Student: The target is a putative zinc ribbon domain-containing protein from unclassified Bacteroidota.

Target sequence: MEKQICQSCGITLTEENKGLNADKSQNEEYCHYCFNYGEFTEPKMTLDLQIKKLSEMAISNFNLSEDEALTMAKKTLPKLKRWQH

Starting nanobody, numbered sequentially: QVQLVETGGGLVQTGGSLRLSCKASGRTSSIDYVGWFRQAPGKERDFVAKINWDGGSATYADSVKGRFTISRDNASNMVYLLMNNLKPEDTAVYYCAALSLFGGASFGENNIAYWGQGTQVTVSS

Co-folded model of the target and the binder:
């Protein structure tokens, strides 16, 4: 079973959390927290800031060390379409 | 996307032992860490123990080191917390939790972890 992930933040895409294209159809690459009506919700976000944001959530919500959180975030985020040039 | 169900709670005397079990189901391949947290009446939820889903090293809160052991069985998606030498201050609702950075916990809802409903552990003197 193929699983799609948000190409901006990495979460699993579901029928309920897909973002919307400009024509209001469902976007198949980004979730609604990252992408809505054809635009990124945080257009100035950078890979480094996204890594920091996810790392801080893992530390605060699950008692990870900084090294554990960074290793997890750096394993996936740089590979996502939004962050590749 | 990940469901967690705890069992094994109950009443035990000081010095006794108890083993909590947690069954993970759903998208368990997306789990990065699994662990146990506890909440005593009137207190905030506290970390107890965690282990890397792939069977890596375990980490424990200082208050339980040497007494509690977390383990997991990949084949059955079971996570266990063996609690030895229990004390009255260990009395709490124990929650199994799974961290899945990318497993469907809402990024905008400030949560990358899944939680069970909890199981009560009561340690009598």
């Amino acid at each position: 079973m193929e699983k799609q992930i948000c190409q901006s933040c990495g979460i699993t895409l579901t029928e309920e959390n897909k973002g919307l294209n400009a024509d209001k159809s469902q976007n198949e690459e980004y979730c609604h927290y990252c992408f809505n009506y054809g635009e990124f919700t945080e257009p100035k976000m950078t890979l480094d800031l996204q890594i920091k944001k996810l790392s801080e959530m893992a530390i605060s919500n699950f008692n990870l060390s900084e090294d554990e959180a960074l290793t997890m975030a750096k394993k996936t985020l740089p590979k996502l379409k939004r962050w590749q040039h | 996307q990940v469901q967690l169900v705890e069992t094994g709670g109950g009443l035990v005397q000081t010095g006794g032992s108890l083993r909590l079990s947690c069954k993970a189901s759903g998208r368990t391949s997306s789990i990065d860490y699994v662990g146990w947290f506890r909440q005593a009446p009137g207190k905030e939820r506290d970390f107890v123990a965690k282990i890397n889903w792939d069977g890596g090293s375990a980490t424990y809160a200082d208050s339980v080191k040497g007494r509690f052991t977390i383990s997991r069985d990949n084949a059955s998606n079971m996570v266990y917390l063996l609690m030895n030498n229990l004390k009255p201050e260990d009395t709490a609702v124990y929650y199994c939790a799974a961290l899945s950075l990318f497993g469907g916990a809402s990024f905008g809802e400030n949560n990358i972890a899944y939680w069970g409903q909890g199981t009560q552990v009561t340690v009598s003197s």

Every structure and effect described here rests on prediction, not measurement.

The first step puts aspartate in place of the binder's Ala98, which grazes target Phe62, and methionine in place of Leu99, which rests against target Ala58, Phe62, Leu64 and Met72. What happens?

Tutor: The predicted effect is negative, so the starting design remains the running best. No reliable pose emerges, but a charge beside this greasy patch, or a reshaped side chain within it, may fit poorly.

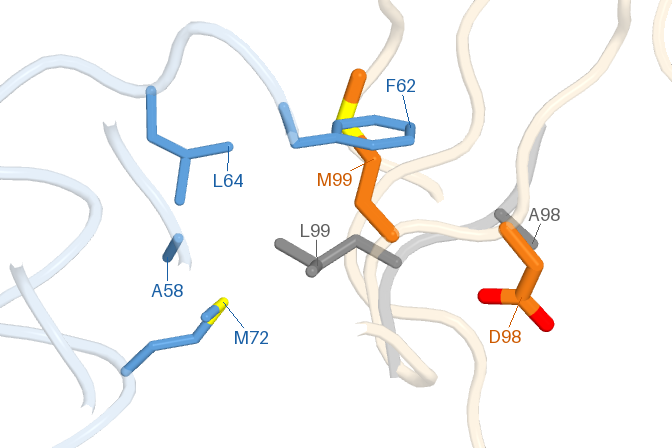
Methionine in place of Leu99 and aspartate in place of Ala98, overlaid on the earlier pose near target Phe62 and Met72, with old side chains gray, new ones orange and target residues blue. Only one of the repeated predictions is pictured each time, with dashes for its possible hydrogen bonds; the text follows the consensus of the predictions, so the two can differ.

Student: Next come leucine in place of Phe102, aspartate in place of Asn111 and lysine in place of Ile112. On the target, the phenylalanine contacts Cys9, Gly10, Thr12, Thr76 and Leu77, the asparagine brushes Met57, and the isoleucine meets Met57 and Ala58.

Tutor: Computed binding goes up sharply, making this the running best. The pose shifts: Leu102 settles against target Ile5, Thr76 and Leu80, while Lys112 and Gly103 hydrogen-bond to the backbones of target Cys9 and Gly10, respectively. Better nonpolar fit and backbone pairing may both help, though no mutation is isolated.

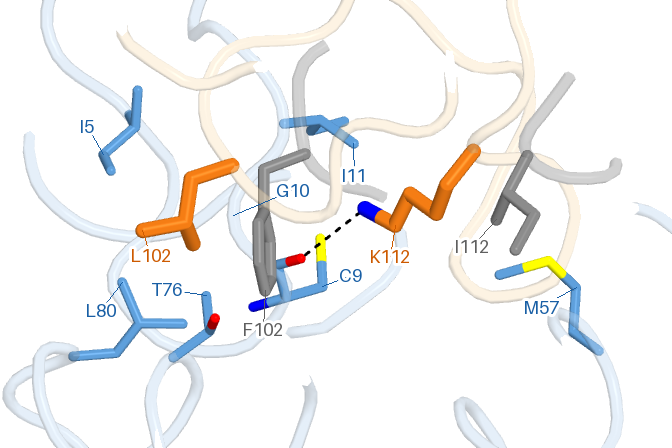
Leucine in place of Phe102 and lysine in place of Ile112, with target Ile5, Cys9, Met57 and Leu80.

Student: What about tyrosine in place of that Leu102, alanine in place of Thr59 and valine in place of Glu109? Thr59 skims target Glu68, and Glu109 skims target Lys53 and Leu54.

Tutor: A large predicted loss follows, with no dependable pose. Tyrosine may be too bulky and polar for the leucine's niche.

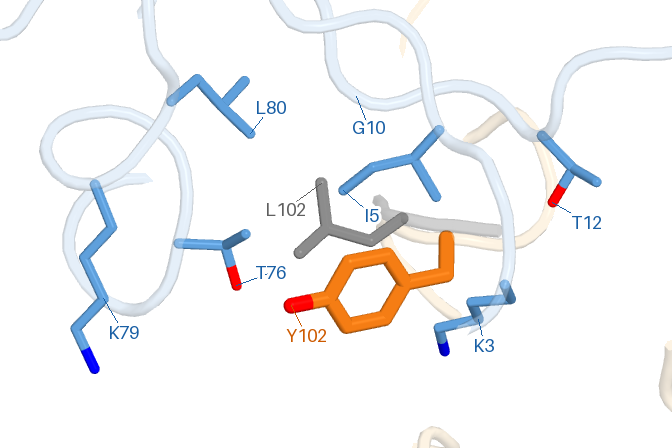
Tyrosine in place of Leu102, with target Ile5, Thr76 and Leu80.

Student: And serine in place of the same Leu102, with methionine in place of Val34, which just reaches target Phe62?

Tutor: Computed binding falls steeply, and the binder's placement is uncertain. Serine probably cannot cover target Ile5 and Leu80, while methionine could crowd the nanobody's core.

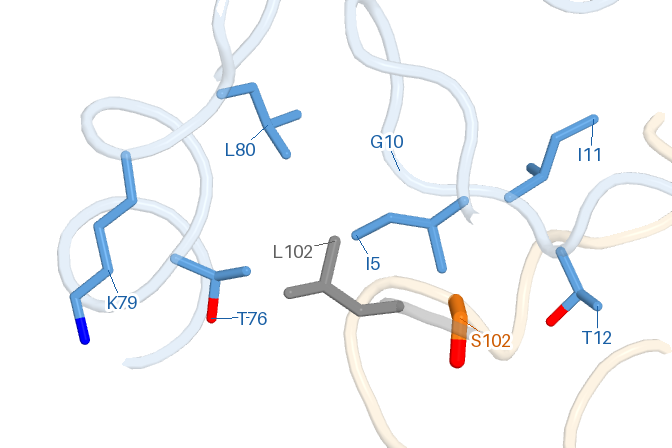
Serine in place of Leu102, with target Ile5, Thr76 and Leu80.

Student: The binder's Tyr33 lies against target Phe62, Leu64 and Met72, and its Gly104 hydrogen-bonds to target Thr12. What comes of phenylalanine in place of Tyr33 and aspartate in place of Gly104?

Tutor: The predicted effect is strongly negative. There is no trustworthy pose to explain it, but the hydroxyl may matter, or the loop may need glycine's flexibility.

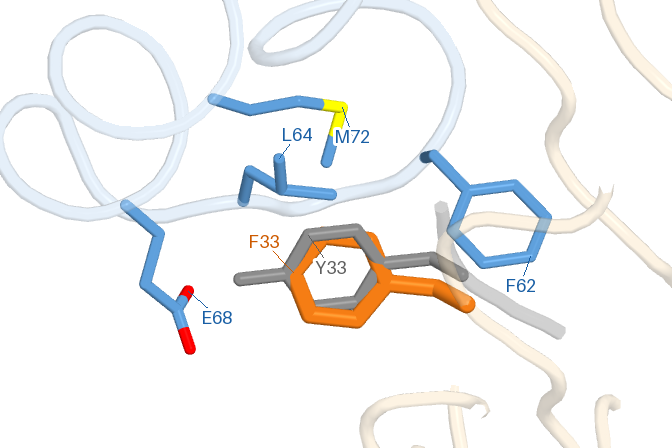
Phenylalanine in place of binder Tyr33, with target Phe62, Leu64 and Met72.

Student: Now consider serine in place of Asp32, which leans on target Met72, and proline in place of Ala98, beside target Phe62.

Tutor: That brings a large predicted loss and leaves the pose unresolved. Proline removes a backbone hydrogen-bond donor and could distort the base of the binder's CDR3 loop.

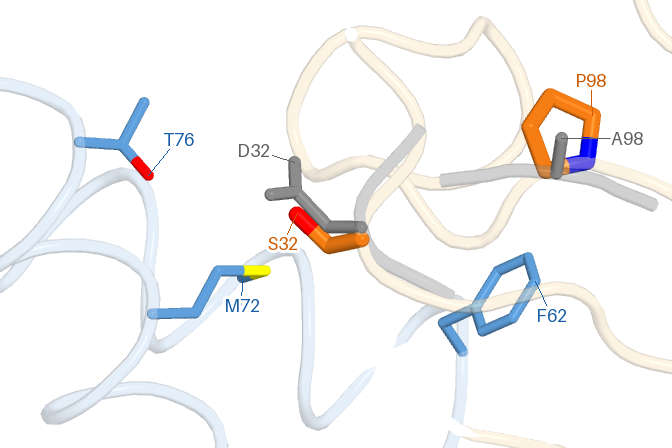
Serine in place of Asp32 and proline in place of Ala98, overlaid on the earlier pose near target Phe62 and Met72.

Student: What about glycine in place of Ala105, which has no stable contact, and proline in place of Glu109, at the edge of target Lys53 and Leu54?

Tutor: The predicted effect is positive, and both mutations join the running best. Pro109 sits against target Cys9 and Tyr33. The backbones of binder Gly105, Ser106 and Phe107 hydrogen-bond to target Thr12, Asn17 and Tyr33, respectively, although binder Gly104 loses its backbone pairing with target Thr12. Flexible glycine and rigid proline may together shape the loop to this surface.

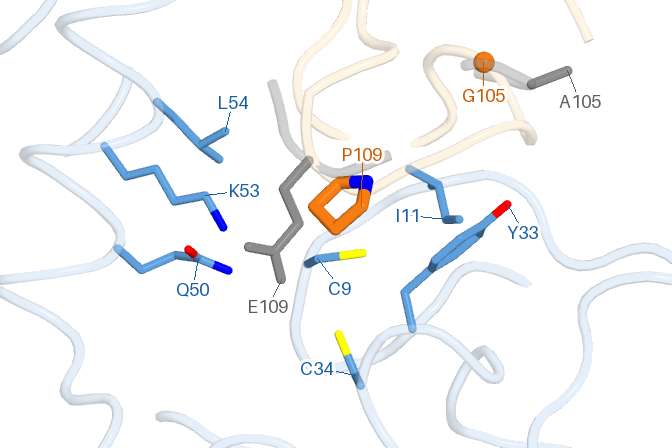
Proline in place of Glu109 and glycine in place of Ala105, with target Cys9, Ile11 and Tyr33.

Student: The next step has tryptophan in place of Arg27, valine in place of Leu99 and glutamate in place of Gly103. On the target, the arginine grazes Lys3 through Ile5, the leucine contacts Met57, Phe62, Leu64 and Met72, and the glycine bonds to Gly10 and Thr12.

Tutor: Computed binding goes far down, without a credible pose. Valine may be too short for the patch, and glutamate may obstruct the close approach of the backbones.

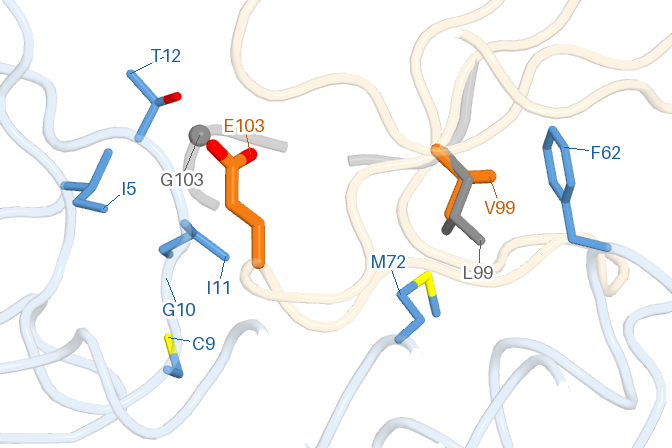
Valine in place of Leu99 and glutamate in place of Gly103, overlaid on the earlier pose near target Gly10, Thr12 and Phe62.

Student: And isoleucine in place of that Leu99, tryptophan in place of Pro109 and serine in place of Asp54? The proline touches target Cys9 and Tyr33, and the aspartate brushes target Lys75.

Tutor: The predicted loss is large. Ile99 trades target Leu64 for Ala58, Trp109 lies against target Gln50, Leu54 and Met57, and the loop loses bonds to target Thr12 and Asn17. The big ring may pull the loop aside.

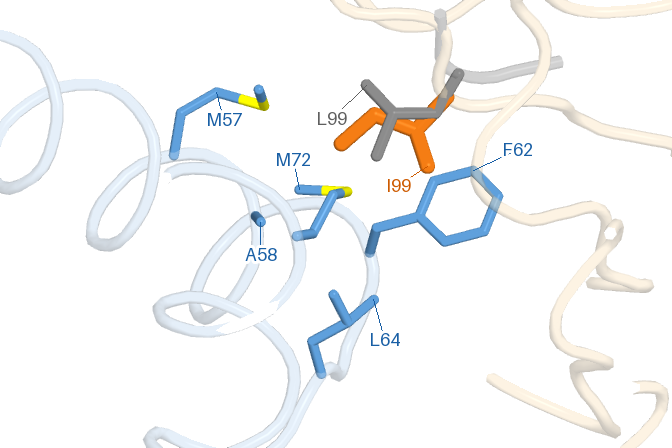
Isoleucine in place of Leu99, with target Ala58, Phe62 and Leu64.

Student: Binder Asn110 lightly touches target Lys53, Leu54 and Met57, and binder Ala113 skims target Phe62. What about glutamine in place of Asn110 and glutamate in place of Ala113?

Tutor: Computed binding drops heavily. Gln110 only grazes target Tyr33, Glu113 finds no steady partner, and loop contacts with target Thr12 disappear. Longer side chains may disturb the loop, and a charge probably suits the neighborhood of target Phe62 poorly.

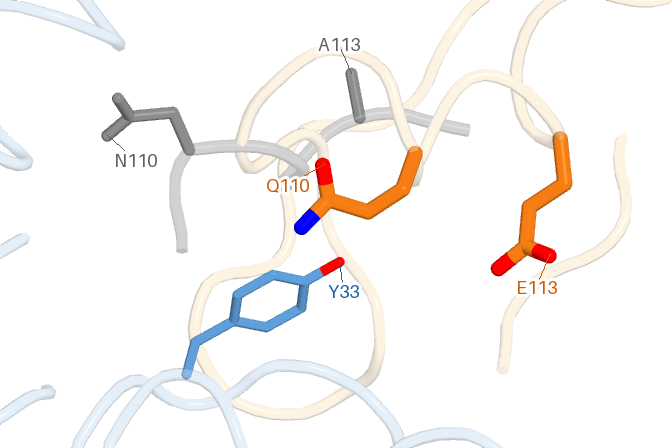
Glutamine in place of Asn110 and glutamate in place of Ala113, with target Tyr33 and the old binder overlaid on the new pose.

Student: Then comes lysine in place of Phe107, whose backbone bonds to target Tyr33, with glutamate in place of Tyr114, which has no lasting contact.

Tutor: This is a predicted gain, and the new running best. Neither new residue steadily touches the target. Binder Ala113 now rests on target Phe62, while Gly105 and Ser106 give up contacts with target Thr12 and Asn17. The contacts do not readily explain the gain.

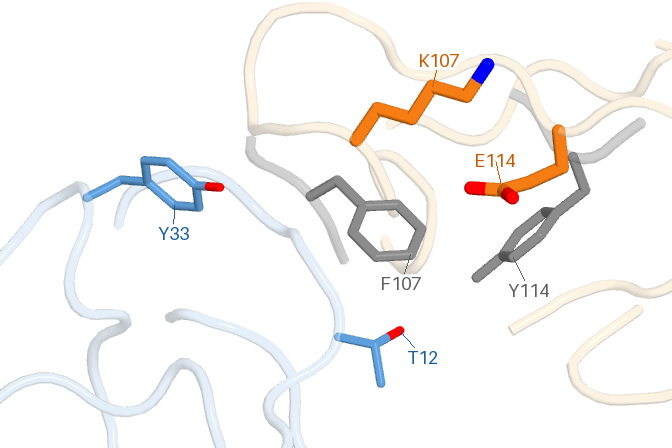
Lysine in place of Phe107 and glutamate in place of Tyr114, with target Thr12 and Tyr33.

Student: What of leucine in place of Gly103, threonine in place of Gly104 and glutamine in place of Pro109? The glycines run along target Gly10 through Thr12, and the proline meets target Cys9 and Tyr33.

Tutor: The predicted effect is strongly negative. All three new residues make only glancing contact, the hydrogen bonds from position 103 vanish, and Leu102 leaves target Leu80. Added side chains may hold the loop away.

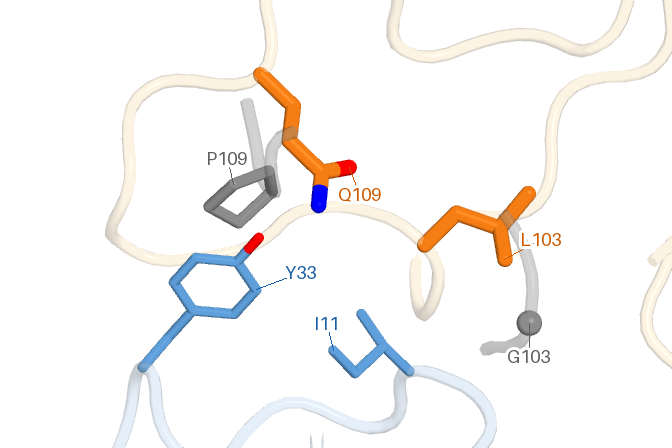
Leucine in place of Gly103 and glutamine in place of Pro109, with target Ile11 and Tyr33 and the old binder overlaid on the new pose.

Student: Suppose Pro109 stays, with isoleucine in place of Gly103 and threonine in place of Gly104, along that same target stretch?

Tutor: Computed binding again goes down sharply. Thr104 presses on target Ile11, but Ile103 lacks the bonds to target Gly10 and Thr12. At least one glycine therefore seems necessary, probably to let the backbones meet.

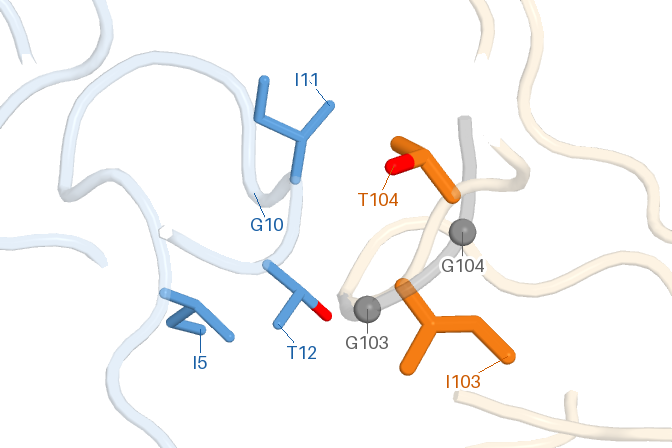
Isoleucine in place of Gly103 and threonine in place of Gly104, with target Gly10, Ile11 and Thr12.

Student: Next are phenylalanine in place of both Asp32 and Lys112, and tyrosine in place of Glu114. On the target, the aspartate touches Met72, the lysine bonds to Cys9 and lies along Leu54 and Met57, and the glutamate has no regular partner.

Tutor: A large predicted loss results. Both phenylalanines keep the old packing, but the bond to target Cys9 is gone and binder Tyr33 loses target Met72. A ring cannot replace lysine's hydrogen-bonding tip, and Phe32 may crowd its neighbor.

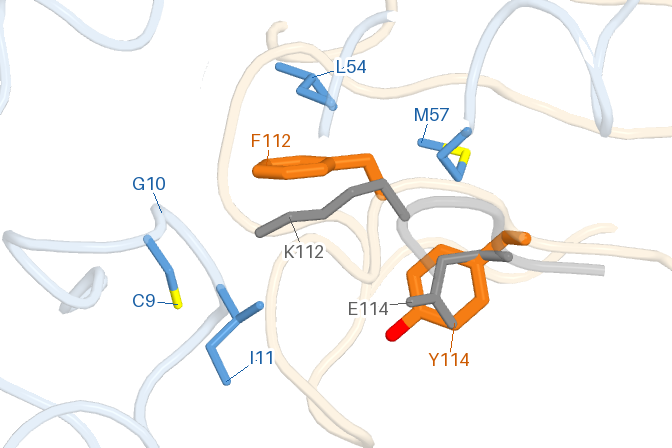
Phenylalanine in place of Lys112 and tyrosine in place of Glu114, with target Cys9, Leu54 and Met57.

Student: How about glutamate in place of binder Tyr33, arginine in place of Lys50 and aspartate in place of Leu102? On the target, the tyrosine covers Phe62, Leu64 and Met72, the lysine contacts Asn63 and Leu64 and forms a salt bridge with Glu68, and the leucine meets Ile5, Thr76 and Leu80.

Tutor: Computed binding falls a long way. Arg50 keeps the salt bridge and Asp32 gains one with target Lys75, but Glu33 retains only target Phe62, and Asp102 makes just a backbone bond to target Thr12. The new polar contacts apparently cannot repay the lost nonpolar packing.

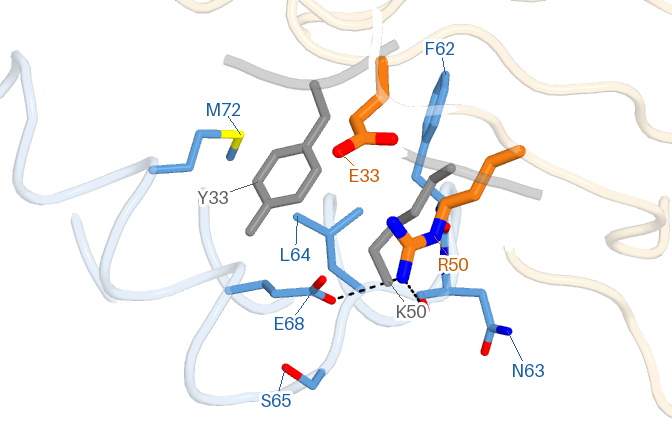
Arginine in place of Lys50 and glutamate in place of binder Tyr33, with target Phe62, Asn63 and Glu68.

Student: Binder Leu101 nestles among target Leu54, Met72, Ala73 and Thr76. What follows from serine in place of Leu101, plus glycine in place of Ala113, which rests on target Phe62?

Tutor: The predicted effect is negative. Ser101 hydrogen-bonds to target Thr76 but loses target Ala73, Gly113 hardly reaches target Phe62, and binder Tyr33 slips off that ring. Both smaller residues probably bury less nonpolar surface.

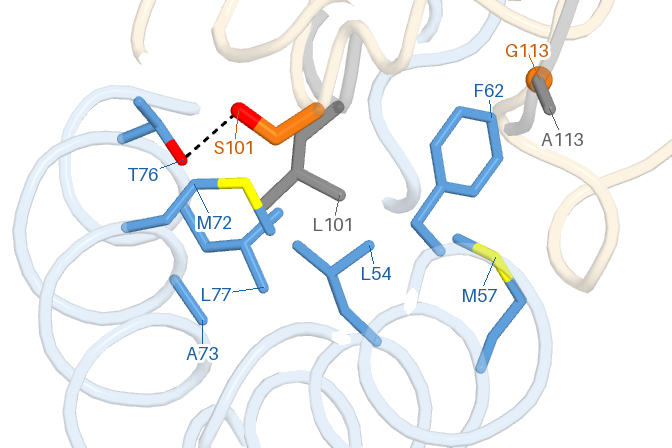
Serine in place of Leu101 and glycine in place of Ala113, with target Leu54, Phe62, Ala73 and Thr76.

Student: And threonine in place of Lys50, glutamine in place of Gly103 and leucine in place of Lys112? On the target, the first of these old residues bonds to Asn63 and Glu68, the second to Gly10 and Thr12, and the third to Cys9.

Tutor: The predicted loss is large, and no convincing pose appears. Removing both lysine tips while crowding the glycine's site plausibly undoes several polar anchors together.

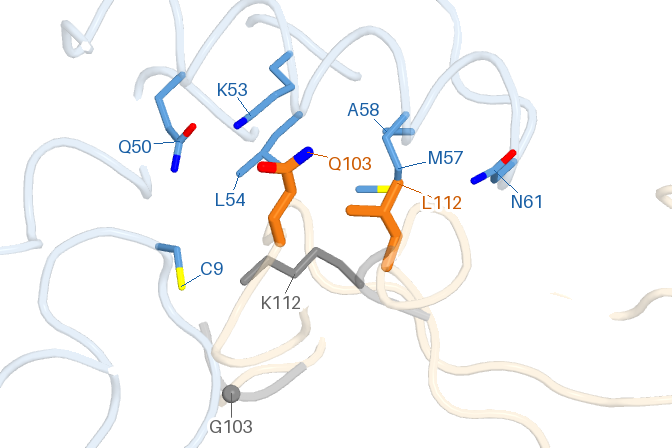
Glutamine in place of Gly103 and leucine in place of Lys112, overlaid on the earlier pose near target Cys9, Leu54 and Met57.

Student: Which design comes out best overall?

Tutor: The one carrying Leu102, Gly105, Lys107, Pro109, Asp111, Lys112 and Glu114, with a large predicted gain over the start: QVQLVETGGGLVQTGGSLRLSCKASGRTSSIDYVGWFRQAPGKERDFVAKINWDGGSATYADSVKGRFTISRDNASNMVYLLMNNLKPEDTAVYYCAALSLLGGGSKGPNDKAEWGQGTQVTVSS

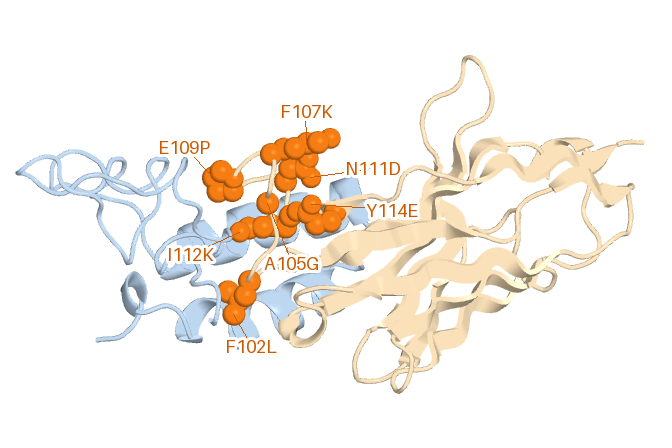
The final complex, with the target pale blue, the binder pale orange and side chains that differ from the start as orange spheres.

Student: So what does this target want from a binder?

Tutor: The predictions favor nonpolar cover for its helices: binder Tyr33 and Leu99 over target Phe62, Leu64 and Met72, and leucines at binder positions 101 and 102 reaching target Leu54, Thr76 and Leu80. Binder Phe37, Ala97 and Ala113 also surround target Phe62.

They also favor polar anchors: binder Lys50 for target Asn63 and Glu68, binder Lys112 for the backbone of target Cys9, and a glycine-rich loop pairing binder Gly103 with target Gly10 and Thr12, with a proline at binder position 109.

They disfavor bulk at binder positions 103 and 104, polar replacements for the leucines, reshaping Leu99 and swapping the anchoring lysines for uncharged residues. Because the mutations come in groups, each single-position preference remains an inference.